# Fitting a minibinder to a Pseudomonas TAL effector repeat protein

The target was a TAL effector repeat-containing protein from Pseudomonas, or possibly one domain of it, and the binder was a helical protein of 78 residues.

Target sequence: MLKVAAHDGGAQALQALLDKGPALRNAGFSLDNLVKVAANIGGAQALQALLDKGPALRQAGFGPDNLVRIAGNNGGKKTLETLLQIHSQLTRGGVSHDEILTLATKQRGASGALQSKLNELTAAGR

Starting binder: SKKMTKEEFEKAIADINKEAKNREELKEKYKKLMEEAGLKEETIENLIELLSKIKNPSEKGKKAFAYLMEMAWEEEFA

Modelled complex:
């Protein structure tokens, strides 16, 4: 075995896709979308987050294409987690589903944008 | 559209896995094969991007990637 860099984010993502892919495909994610998530940095963790958080997020009204966009962006795992934690409070505070999706699908900083929106609502007593 | 049988696709992958000497040759040959098989350009680009993240695919890694290409063929054409 080579001593140089035994680690490889792509190999971890490939293995995660093979291990979790059948369950994710049964949950409604196309293979093309899953490969896209796997190809990004942190892809293995994002695939796991889709598997773990996907059902609850689907029940909250976030469709598979949107979940893939979130998962495939920078910090996708964390954004999925944040979205699941706070989406109800955002909705209660009057933030539309479309605005929540706009924040959640930002290429960078989506988790922070979601949290900042909640902080604004809390400060305003909403 | 489909341009080869599943058996032809699988055989070609196996041949590539035996003959390619490095990752860049694997990428070139897999890409050409998937194009010849008629897979969508977006699918091909996504799969090649994933392969690019693997430094030196082991024999196990090549077999795993082969399985993924076969699944992509089935999803598109089956």
């Amino acid at each position: 075995m080579l001593k140089v860099a035994a680690h490889d984010g792509g190999a971890q993502a490939l293995q995660a896709l093979l291990d979790k892919g059948p369950a994710l495909r049964n949950a409604g994610f196309s293979l093309d979308n899953l490969v896209k998530v796997a190809a990004n940095i942190g892809g293995a963790q994002a695939l796991q987050a889709l598997l773990d958080k996907g059902p609850a997020l689907r029940q909250a009204g976030f469709g598979p294409d949107n979940l893939v966009r979130i998962a495939g962006n920078n910090g996708g795992k964390k954004t999925l987690e944040t979205l699941l934690q706070i989406h109800s409070q955002l909705t209660r505070g009057g933030v539309s589903h479309d605005e929540i999706l706009t924040l959640a699908t930002k290429q960078r900083g989506a988790s922070g944008a979601l949290q900042s929106k909640l902080n604004e609502l809390t400060a305003a007593g909403r | 559209s489909k341009k080869m049988t599943k058996e032809e696709f699988e055989k070609a992958i196996a041949d590539i896995n035996k003959e390619a000497k490095n990752r860049e040759e694997l990428k070139e040959k897999y890409k050409k094969l998937m194009e010849e098989a008629g897979l969508k350009e977006e699918t091909i680009e996504n799969l090649i991007e994933l392969l690019s993240k693997i430094k030196n695919p082991s024999e196990k890694g090549k077999k795993a990637f082969a399985y993924l290409m076969e699944m992509a063929w089935e999803e598109e054409f089956a």

The target site was largely helical and nonpolar. It combined small residues (Gly10, Ala11, Ala13, Ala38, Ala39) with larger aliphatic ones (Leu14, Leu17, Leu18, Leu31, Val35) and the charged Arg25, Asp32 and Lys36. Loops contributed His7, Asp8 and Ile41. The binder faced this surface with helices 3 and 4 and the loop between them.

All structures and binding changes described here were computed, not measured. Each round modified the best design so far, called the reference, and its substitutions were kept only if they improved on it.

## Round 1. Tyr67Glu and Glu75Lys

Both substitutions fell in binder helix 4, where Tyr67 lay against target Leu18. Glu75 formed a salt bridge with target Arg25, touched target Leu31 and hydrogen-bonded to its backbone. Predicted affinity decreased sharply, and the variant could not be placed reliably on the target. Lysine probably repelled the arginine, while glutamate would have covered a leucine poorly, although the two effects were not separated.

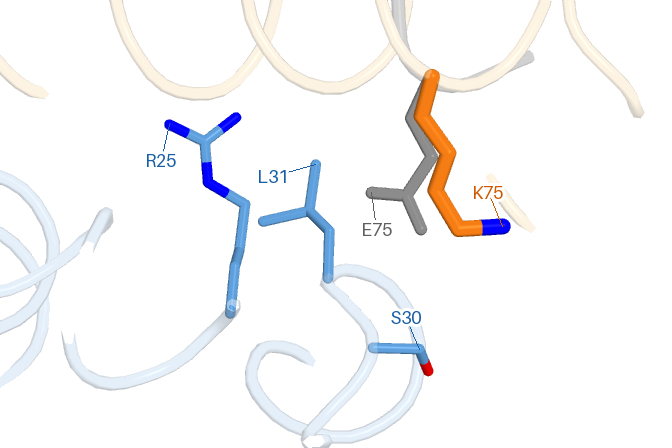
Glu75Lys near target Arg25, Ser30 and Leu31, with the old side chain gray, the new one orange and target residues blue. Throughout, dashed lines are the polar contacts of just the one model drawn; the discussion ignores those that don't recur across predictions.

## Round 2. Leu47Arg and Tyr67Phe

Binder Leu47, in helix 3, rested on target Val35, and Tyr67 on target Leu18. With arginine and phenylalanine in their places, the design was expected to be a weaker binder. No dependable binding geometry emerged. Putting a charge against valine seemed a likelier cause than removing the tyrosine hydroxyl, but neither change was tested alone.

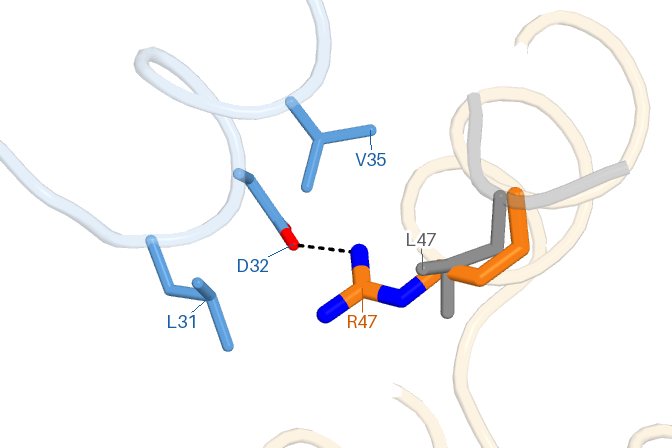
Leu47Arg beside target Leu31, Asp32 and Val35.

## Round 3. Ala64Leu

Leucine replaced Ala64 of helix 4, whose methyl group met target Leu14 and Leu18. Predicted affinity decreased. Leu64 reached the same partners, but binder Thr43 stopped packing against target Asp32, and binder Glu42 came close to that like-charged residue. The extra bulk may have shifted the binder on the site.

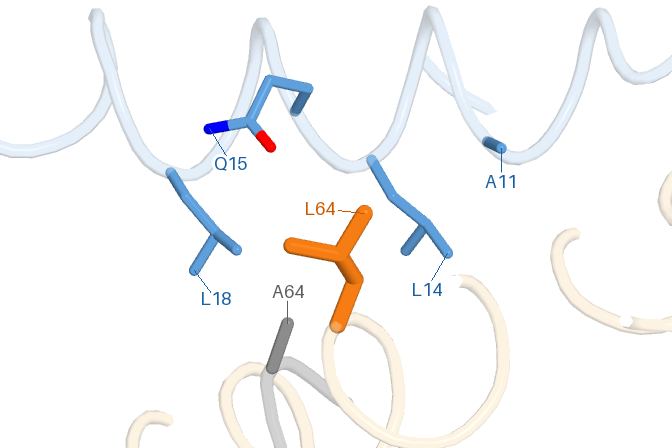
Ala64Leu among target Ala11, Leu14, Gln15 and Leu18.

## Round 4. Ala64Val

The same alanine, against target Leu14 and Leu18, became valine. This variant was expected to be a weaker binder than the reference. Val64 added contacts with target Leu2 and Val4, and binder Lys53 gained a backbone hydrogen bond to target Gly10. However, binder Glu42 lost its salt bridge to target Lys36 and approached target Asp32, where Thr43 again lost its packing. Position 64 apparently had little room beyond a methyl group.

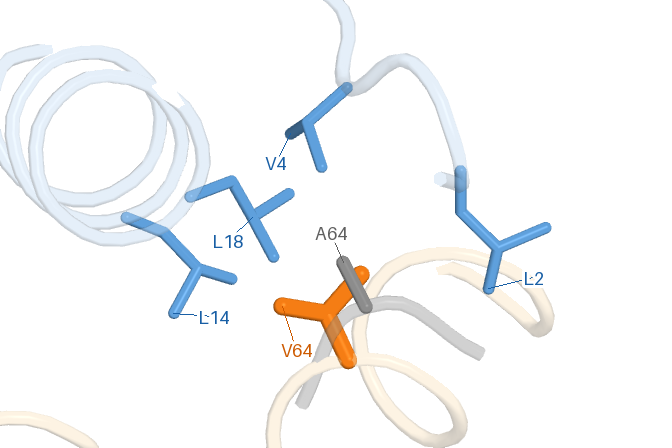
Ala64Val with target Leu2, Val4, Leu14 and Leu18.

## Round 5. Gly61Ile

Isoleucine replaced Gly61, a helix 4 residue that only grazed target Leu14. Predicted affinity increased greatly, and the variant became the reference.

Ile61 itself made only light contact with target Ala11 and Leu14. Nearby, binder Ile54 gained packing against target Ala11, and the backbones of binder Lys53 and target Gly10 formed a hydrogen bond, although Thr43 lost its packing on target Asp32. Replacing a flexible glycine may have steadied the helix and helped seat the preceding loop.

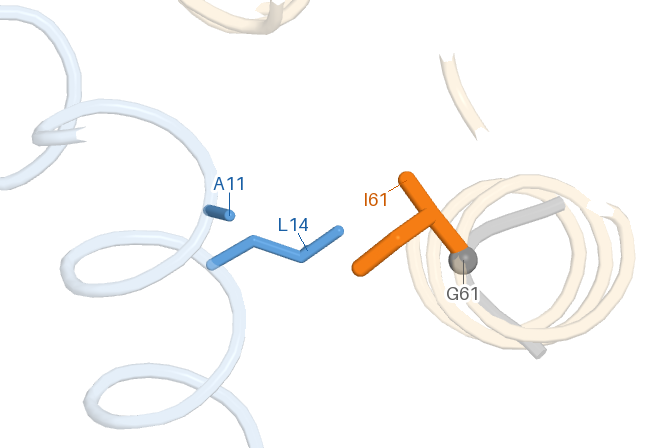
Gly61Ile facing target Ala11 and Leu14.

## Round 6. Trp73Tyr

Trp73, in helix 4, had no persistent target contact and was changed to tyrosine. Predicted affinity was essentially unchanged, so tryptophan stayed. Tyr73 found no partner either, as seemed reasonable for an aromatic exchange outside the interface.

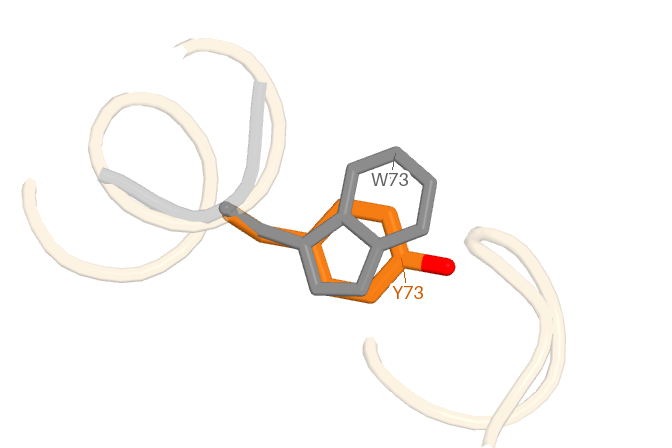
Trp73Tyr, with no target residue near enough to draw.

## Round 7. Leu50Met

Methionine replaced Leu50 of helix 3, which covered target Ala38 and Ala39. The result was expected to be a much weaker binder. Met50 kept both contacts and extended to target Leu14 and Leu17, while binder Ile61 settled against Leu14. These gains did not explain the decrease; the cost of ordering a more flexible side chain was one possibility.

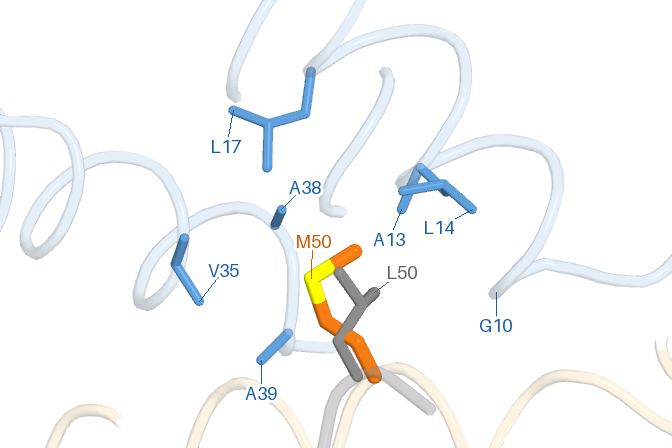
Leu50Met amid target Gly10, Ala13, Leu14, Leu17, Val35, Ala38 and Ala39.

## Round 8. Glu49Val and Met71Phe

In the reference, Glu49 of helix 3 touched target Ala39, and Met71 of helix 4 lay against target Arg25 and Leu31. Substituting both brought a large decrease in predicted affinity. Phe71 kept the same partners, but Val49 had no lasting contact. Binder Leu50 and Ile61 gained packing, whereas Asn46, Leu47 and Lys53 lost interactions with target Lys36, Val35 and Gly10, respectively. Either valine's low helix propensity or the rigid ring could have disturbed the seating of helix 3.

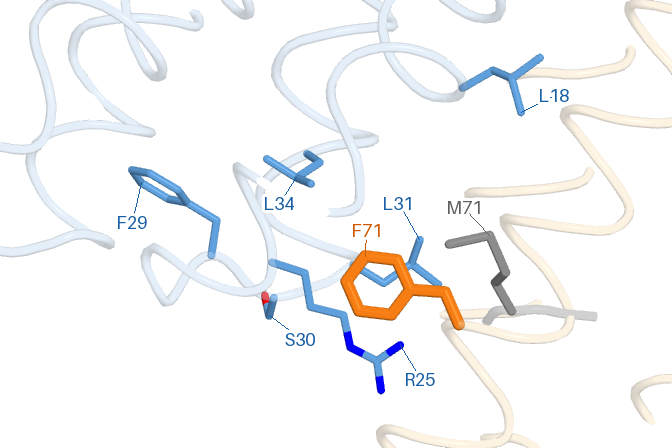
Met71Phe near target Leu18, Arg25, Phe29, Ser30, Leu31 and Leu34.

## Round 9. Lys53Tyr

Tyrosine replaced Lys53 at the end of helix 3. The lysine had touched target Ala39 and hydrogen-bonded to the target backbone there and at Gly10. Predicted affinity stayed about level, and the reference stood. Tyr53 kept the Gly10 bond and spread over target Ala39, Asn40 and Ile41, while binder Lys55 met target His7. The added packing may have offset the lost hydrogen bond to Ala39.

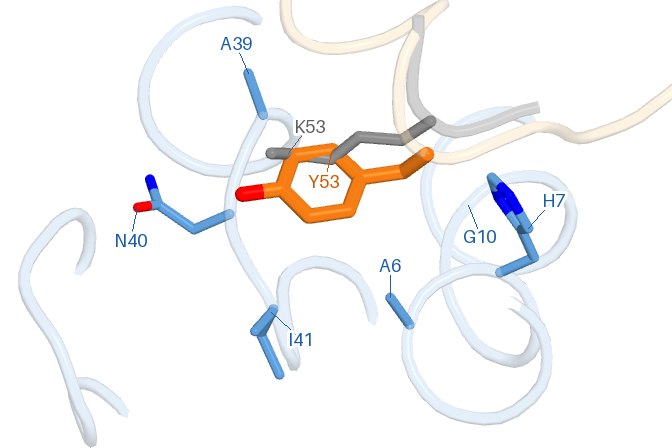
Lys53Tyr alongside target Ala6, His7, Gly10, Ala39, Asn40 and Ile41.

## Round 10. Phe65Met

Phe65, a helix 4 residue pressed against target Leu14, became methionine. Predicted affinity decreased steeply. Met65 held no stable contact with the target, and new packing by binder Thr43 and Ile61 did not compensate. The broad, rigid ring probably covered the leucine in a way that a slender chain could not.

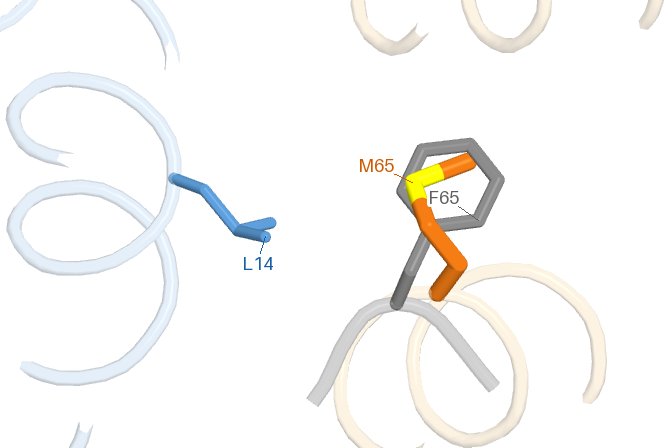
Phe65Met opposite target Leu14.

## Round 11. Leu50Phe and Glu75Asp

Binder Leu50 sat on target Ala38 and Ala39, while Glu75 paired with target Arg25 and touched target Leu31. The two substitutions left predicted affinity about the same and were not adopted. Phe50 additionally reached target Ala13, Leu14 and Val35, and Asp75 retained only the salt bridge. Binder Ile61 gained packing, but Glu49, Lys53 and Ile54 lost interactions. The ring may have won contacts at its neighbors' expense, or the substitutions may have offset each other.

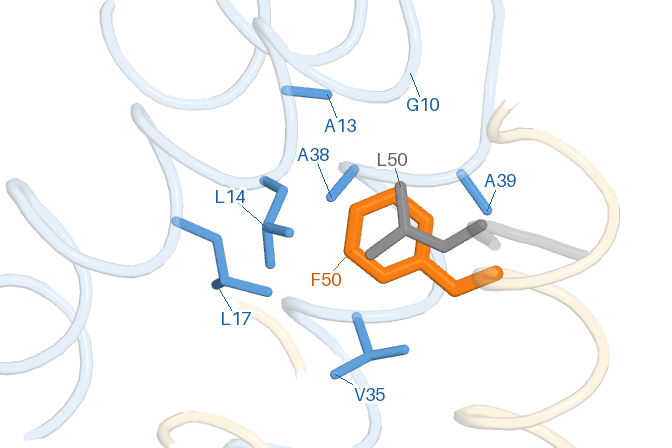
Leu50Phe amid target Gly10, Ala13, Leu14, Leu17, Val35, Ala38 and Ala39.

## Round 12. Ile54Val

Ile54, in the binder loop, spanned target Gly10, Ala11 and Leu14. Shortened to valine, it gave a design expected to be a far weaker binder. Val54 reached only Gly10, although binder Ile61 packed against Ala11 and the Lys55 backbone bonded to target Asp8. Isoleucine's extra carbon was apparently needed to fill this nonpolar patch.

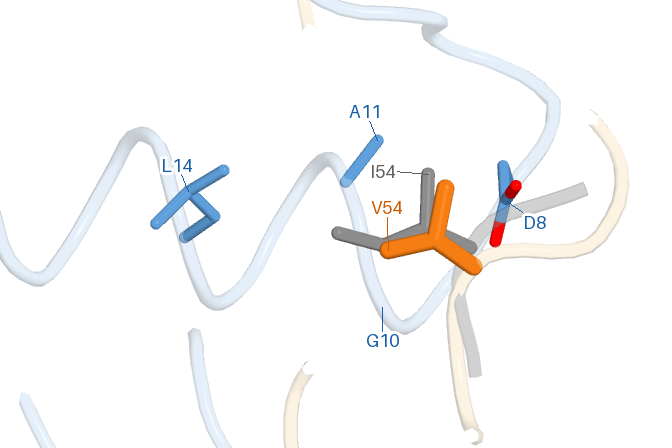
Ile54Val beside target Asp8, Gly10, Ala11 and Leu14.

## Round 13. Ile61Arg and Ala72Gly

Both original residues made glancing contacts from helix 4, Ile61 with target Ala11 and Leu14, and Ala72 with target Leu31. Their replacement decreased predicted affinity. Arg61 packed against Leu14 and Gly72 still skimmed Leu31, but binder Leu50 lost target Ala39 and Ile54 lost target Ala11. A charge beside nonpolar residues, a helix loosened by glycine, or both could have been responsible.

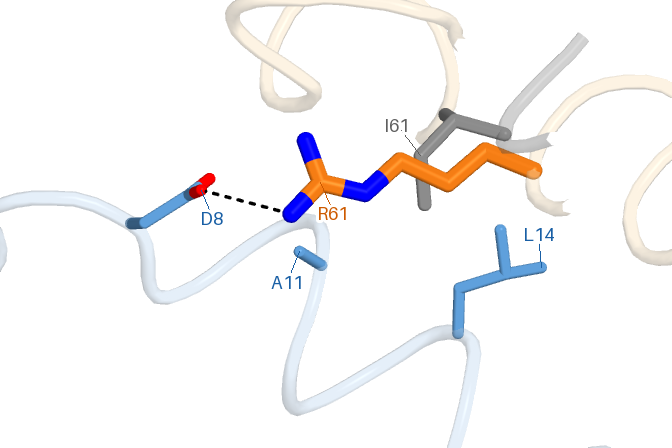
Ile61Arg near target Asp8, Ala11 and Leu14.

## Round 14. Arg23Lys and Glu75Asp

Binder Arg23, in helix 2, had no regular target partner, whereas Glu75 engaged target Arg25 and Leu31. With both charges conserved, the variant was expected to be a stronger binder. It became the reference, carrying these substitutions alongside Gly61Ile.

Lys23 stayed out of contact, and Asp75 kept the salt bridge but no longer packed against Leu31. In the binder loop, the backbones of Lys55 and Asn56 gained hydrogen bonds to target Asp8, which Lys55 also packed against. These interactions plausibly helped, but neither substitution lay in that loop, and neither could be credited alone.

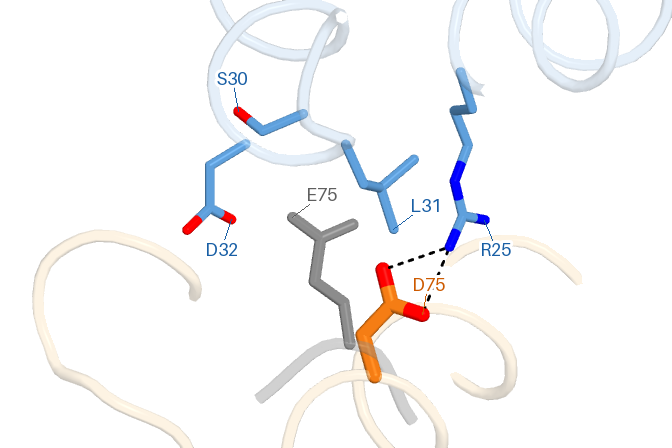
Glu75Asp with target Arg25, Ser30, Leu31 and Asp32.

## Round 15. Lys27Leu and Ala64Leu

Leucines replaced Lys27 of helix 2, which lacked a sustained target contact, and Ala64, which touched target Leu14. A decrease in predicted affinity followed. Leu27 remained unengaged and Leu64 added target Leu18, but binder Lys53 lost its bond to target Gly10, and Lys55 and Asn56 lost interactions with target Asp8. As in rounds 3 and 4, bulk at position 64 seemed to cost contacts elsewhere, though Leu27 may have contributed.

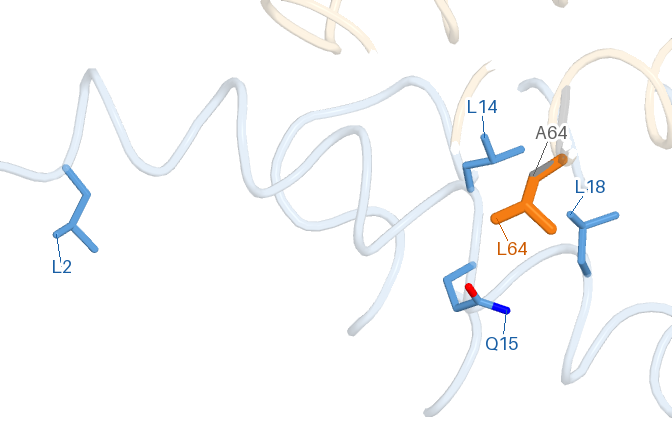
Ala64Leu among target Leu2, Leu14, Gln15 and Leu18.

## Round 16. Thr43Ile and Phe65Arg

Thr43 of helix 3 hydrogen-bonded to target Asp32, and Phe65 covered target Leu14. The doubly substituted design was expected to be a much weaker binder. Ile43 touched the aspartate without a hydrogen bond, Arg65 scarcely reached the leucine, and binder Lys55 and Leu68 lost some packing. Both substitutions looked chemically mismatched, and round 10 suggested that losing the ring could itself be costly.

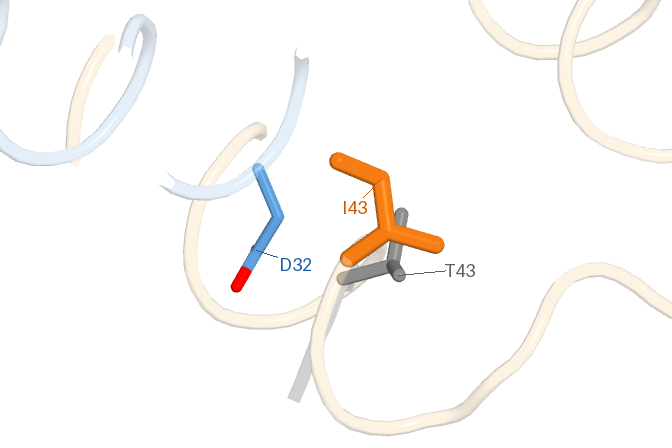
Thr43Ile next to target Asp32.

## Round 17. Leu50Phe and Ile54Val

Binder Leu50 now contacted target Val35, Ala38 and Ala39, and Ile54 still spanned target Gly10, Ala11 and Leu14. Changing both decreased predicted affinity greatly. Phe50 gained target Gly10, Ala13 and Leu14 but gave up Ala39, and Val54 held only Gly10. Binder Glu49, Lys53 and Lys55 also lost interactions. A larger residue at position 50 apparently could not make up for a shorter one at 54.

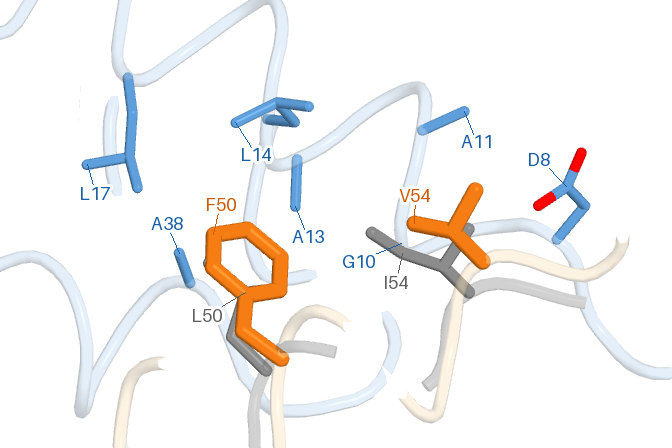
Leu50Phe and Ile54Val with target Asp8, Gly10, Ala11, Ala13, Leu14, Leu17 and Ala38.

## Round 18. Asn56Ser

Serine replaced Asn56, a binder loop residue whose backbone hydrogen-bonded to target Asp8. Predicted affinity showed no appreciable change, and asparagine was retained. Ser56 merely brushed the aspartate, suggesting that this bond mattered little while neighboring Lys55 held the same partner.

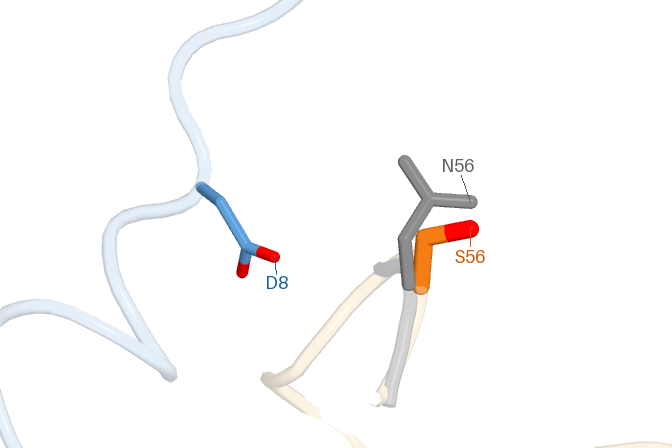
Asn56Ser beside target Asp8.

## Round 19. Leu68Lys

Leu68 of helix 4, nestled among target Leu14, Leu17 and Val35, became lysine. Predicted affinity decreased sharply, and the variant had no well-defined position on the target. Burying a charge in this hydrophobic cluster would probably have stripped it of water without supplying a countercharge.

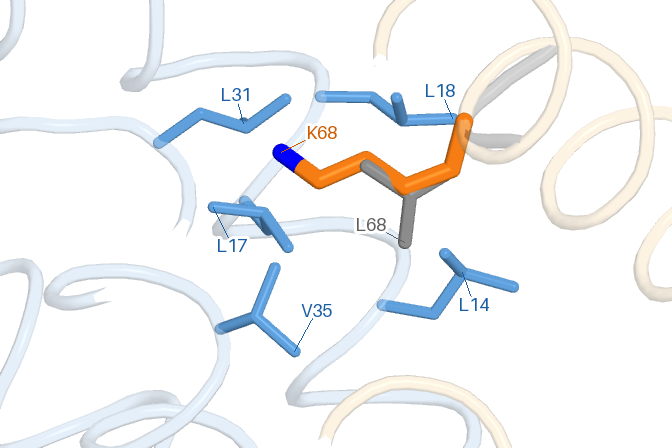
Leu68Lys laid onto the reference's pose, with target Leu14, Leu17, Leu18, Leu31 and Val35.

## The resulting design

The best design was the reference from round 14, carrying Arg23Lys, Gly61Ile and Glu75Asp. It was expected to be a much stronger binder than the starting design, and its interface was modelled with confidence.

Final binder: SKKMTKEEFEKAIADINKEAKNKEELKEKYKKLMEEAGLKEETIENLIELLSKIKNPSEKIKKAFAYLMEMAWEDEFA

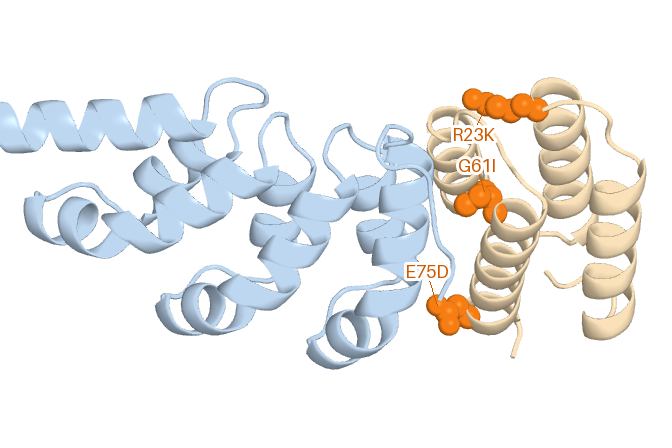
The whole final complex, with the target pale blue, the binder pale orange and the side chains that differ from the start as orange spheres.

## What the target asked of a binder

The predictions favored a closely fitted hydrophobic group around target Leu14: isoleucine at binder position 54, phenylalanine at 65, leucine at 68 and a small alanine at 64. Isoleucine in place of Gly61, finally resting on target Ala11, was the only substitution to increase predicted affinity on its own. Binder Leu50 suited target Val35, Ala38 and Ala39, and Leu47, Tyr67 and Met71 completed the nonpolar face, although those three were changed only in paired substitutions.

Around this core, the favored design matched binder Glu42 with target Lys36, Thr43 with target Asp32, and an acidic residue at 75 with target Arg25. Backbone hydrogen bonds tied binder Lys53 and the adjoining loop to target Gly10 and Asp8. Binder positions 53, 56 and 73 each tolerated the one alternative tried.

The predictions argued against enlarging Ala64, shortening Ile54, placing methionine at 50 or 65, and introducing charge into the nonpolar face. Less directly, they disfavored a positive residue opposite target Arg25. Added contacts were a poor guide by themselves, since several side chains reached more of the target while predicted affinity stayed level or decreased.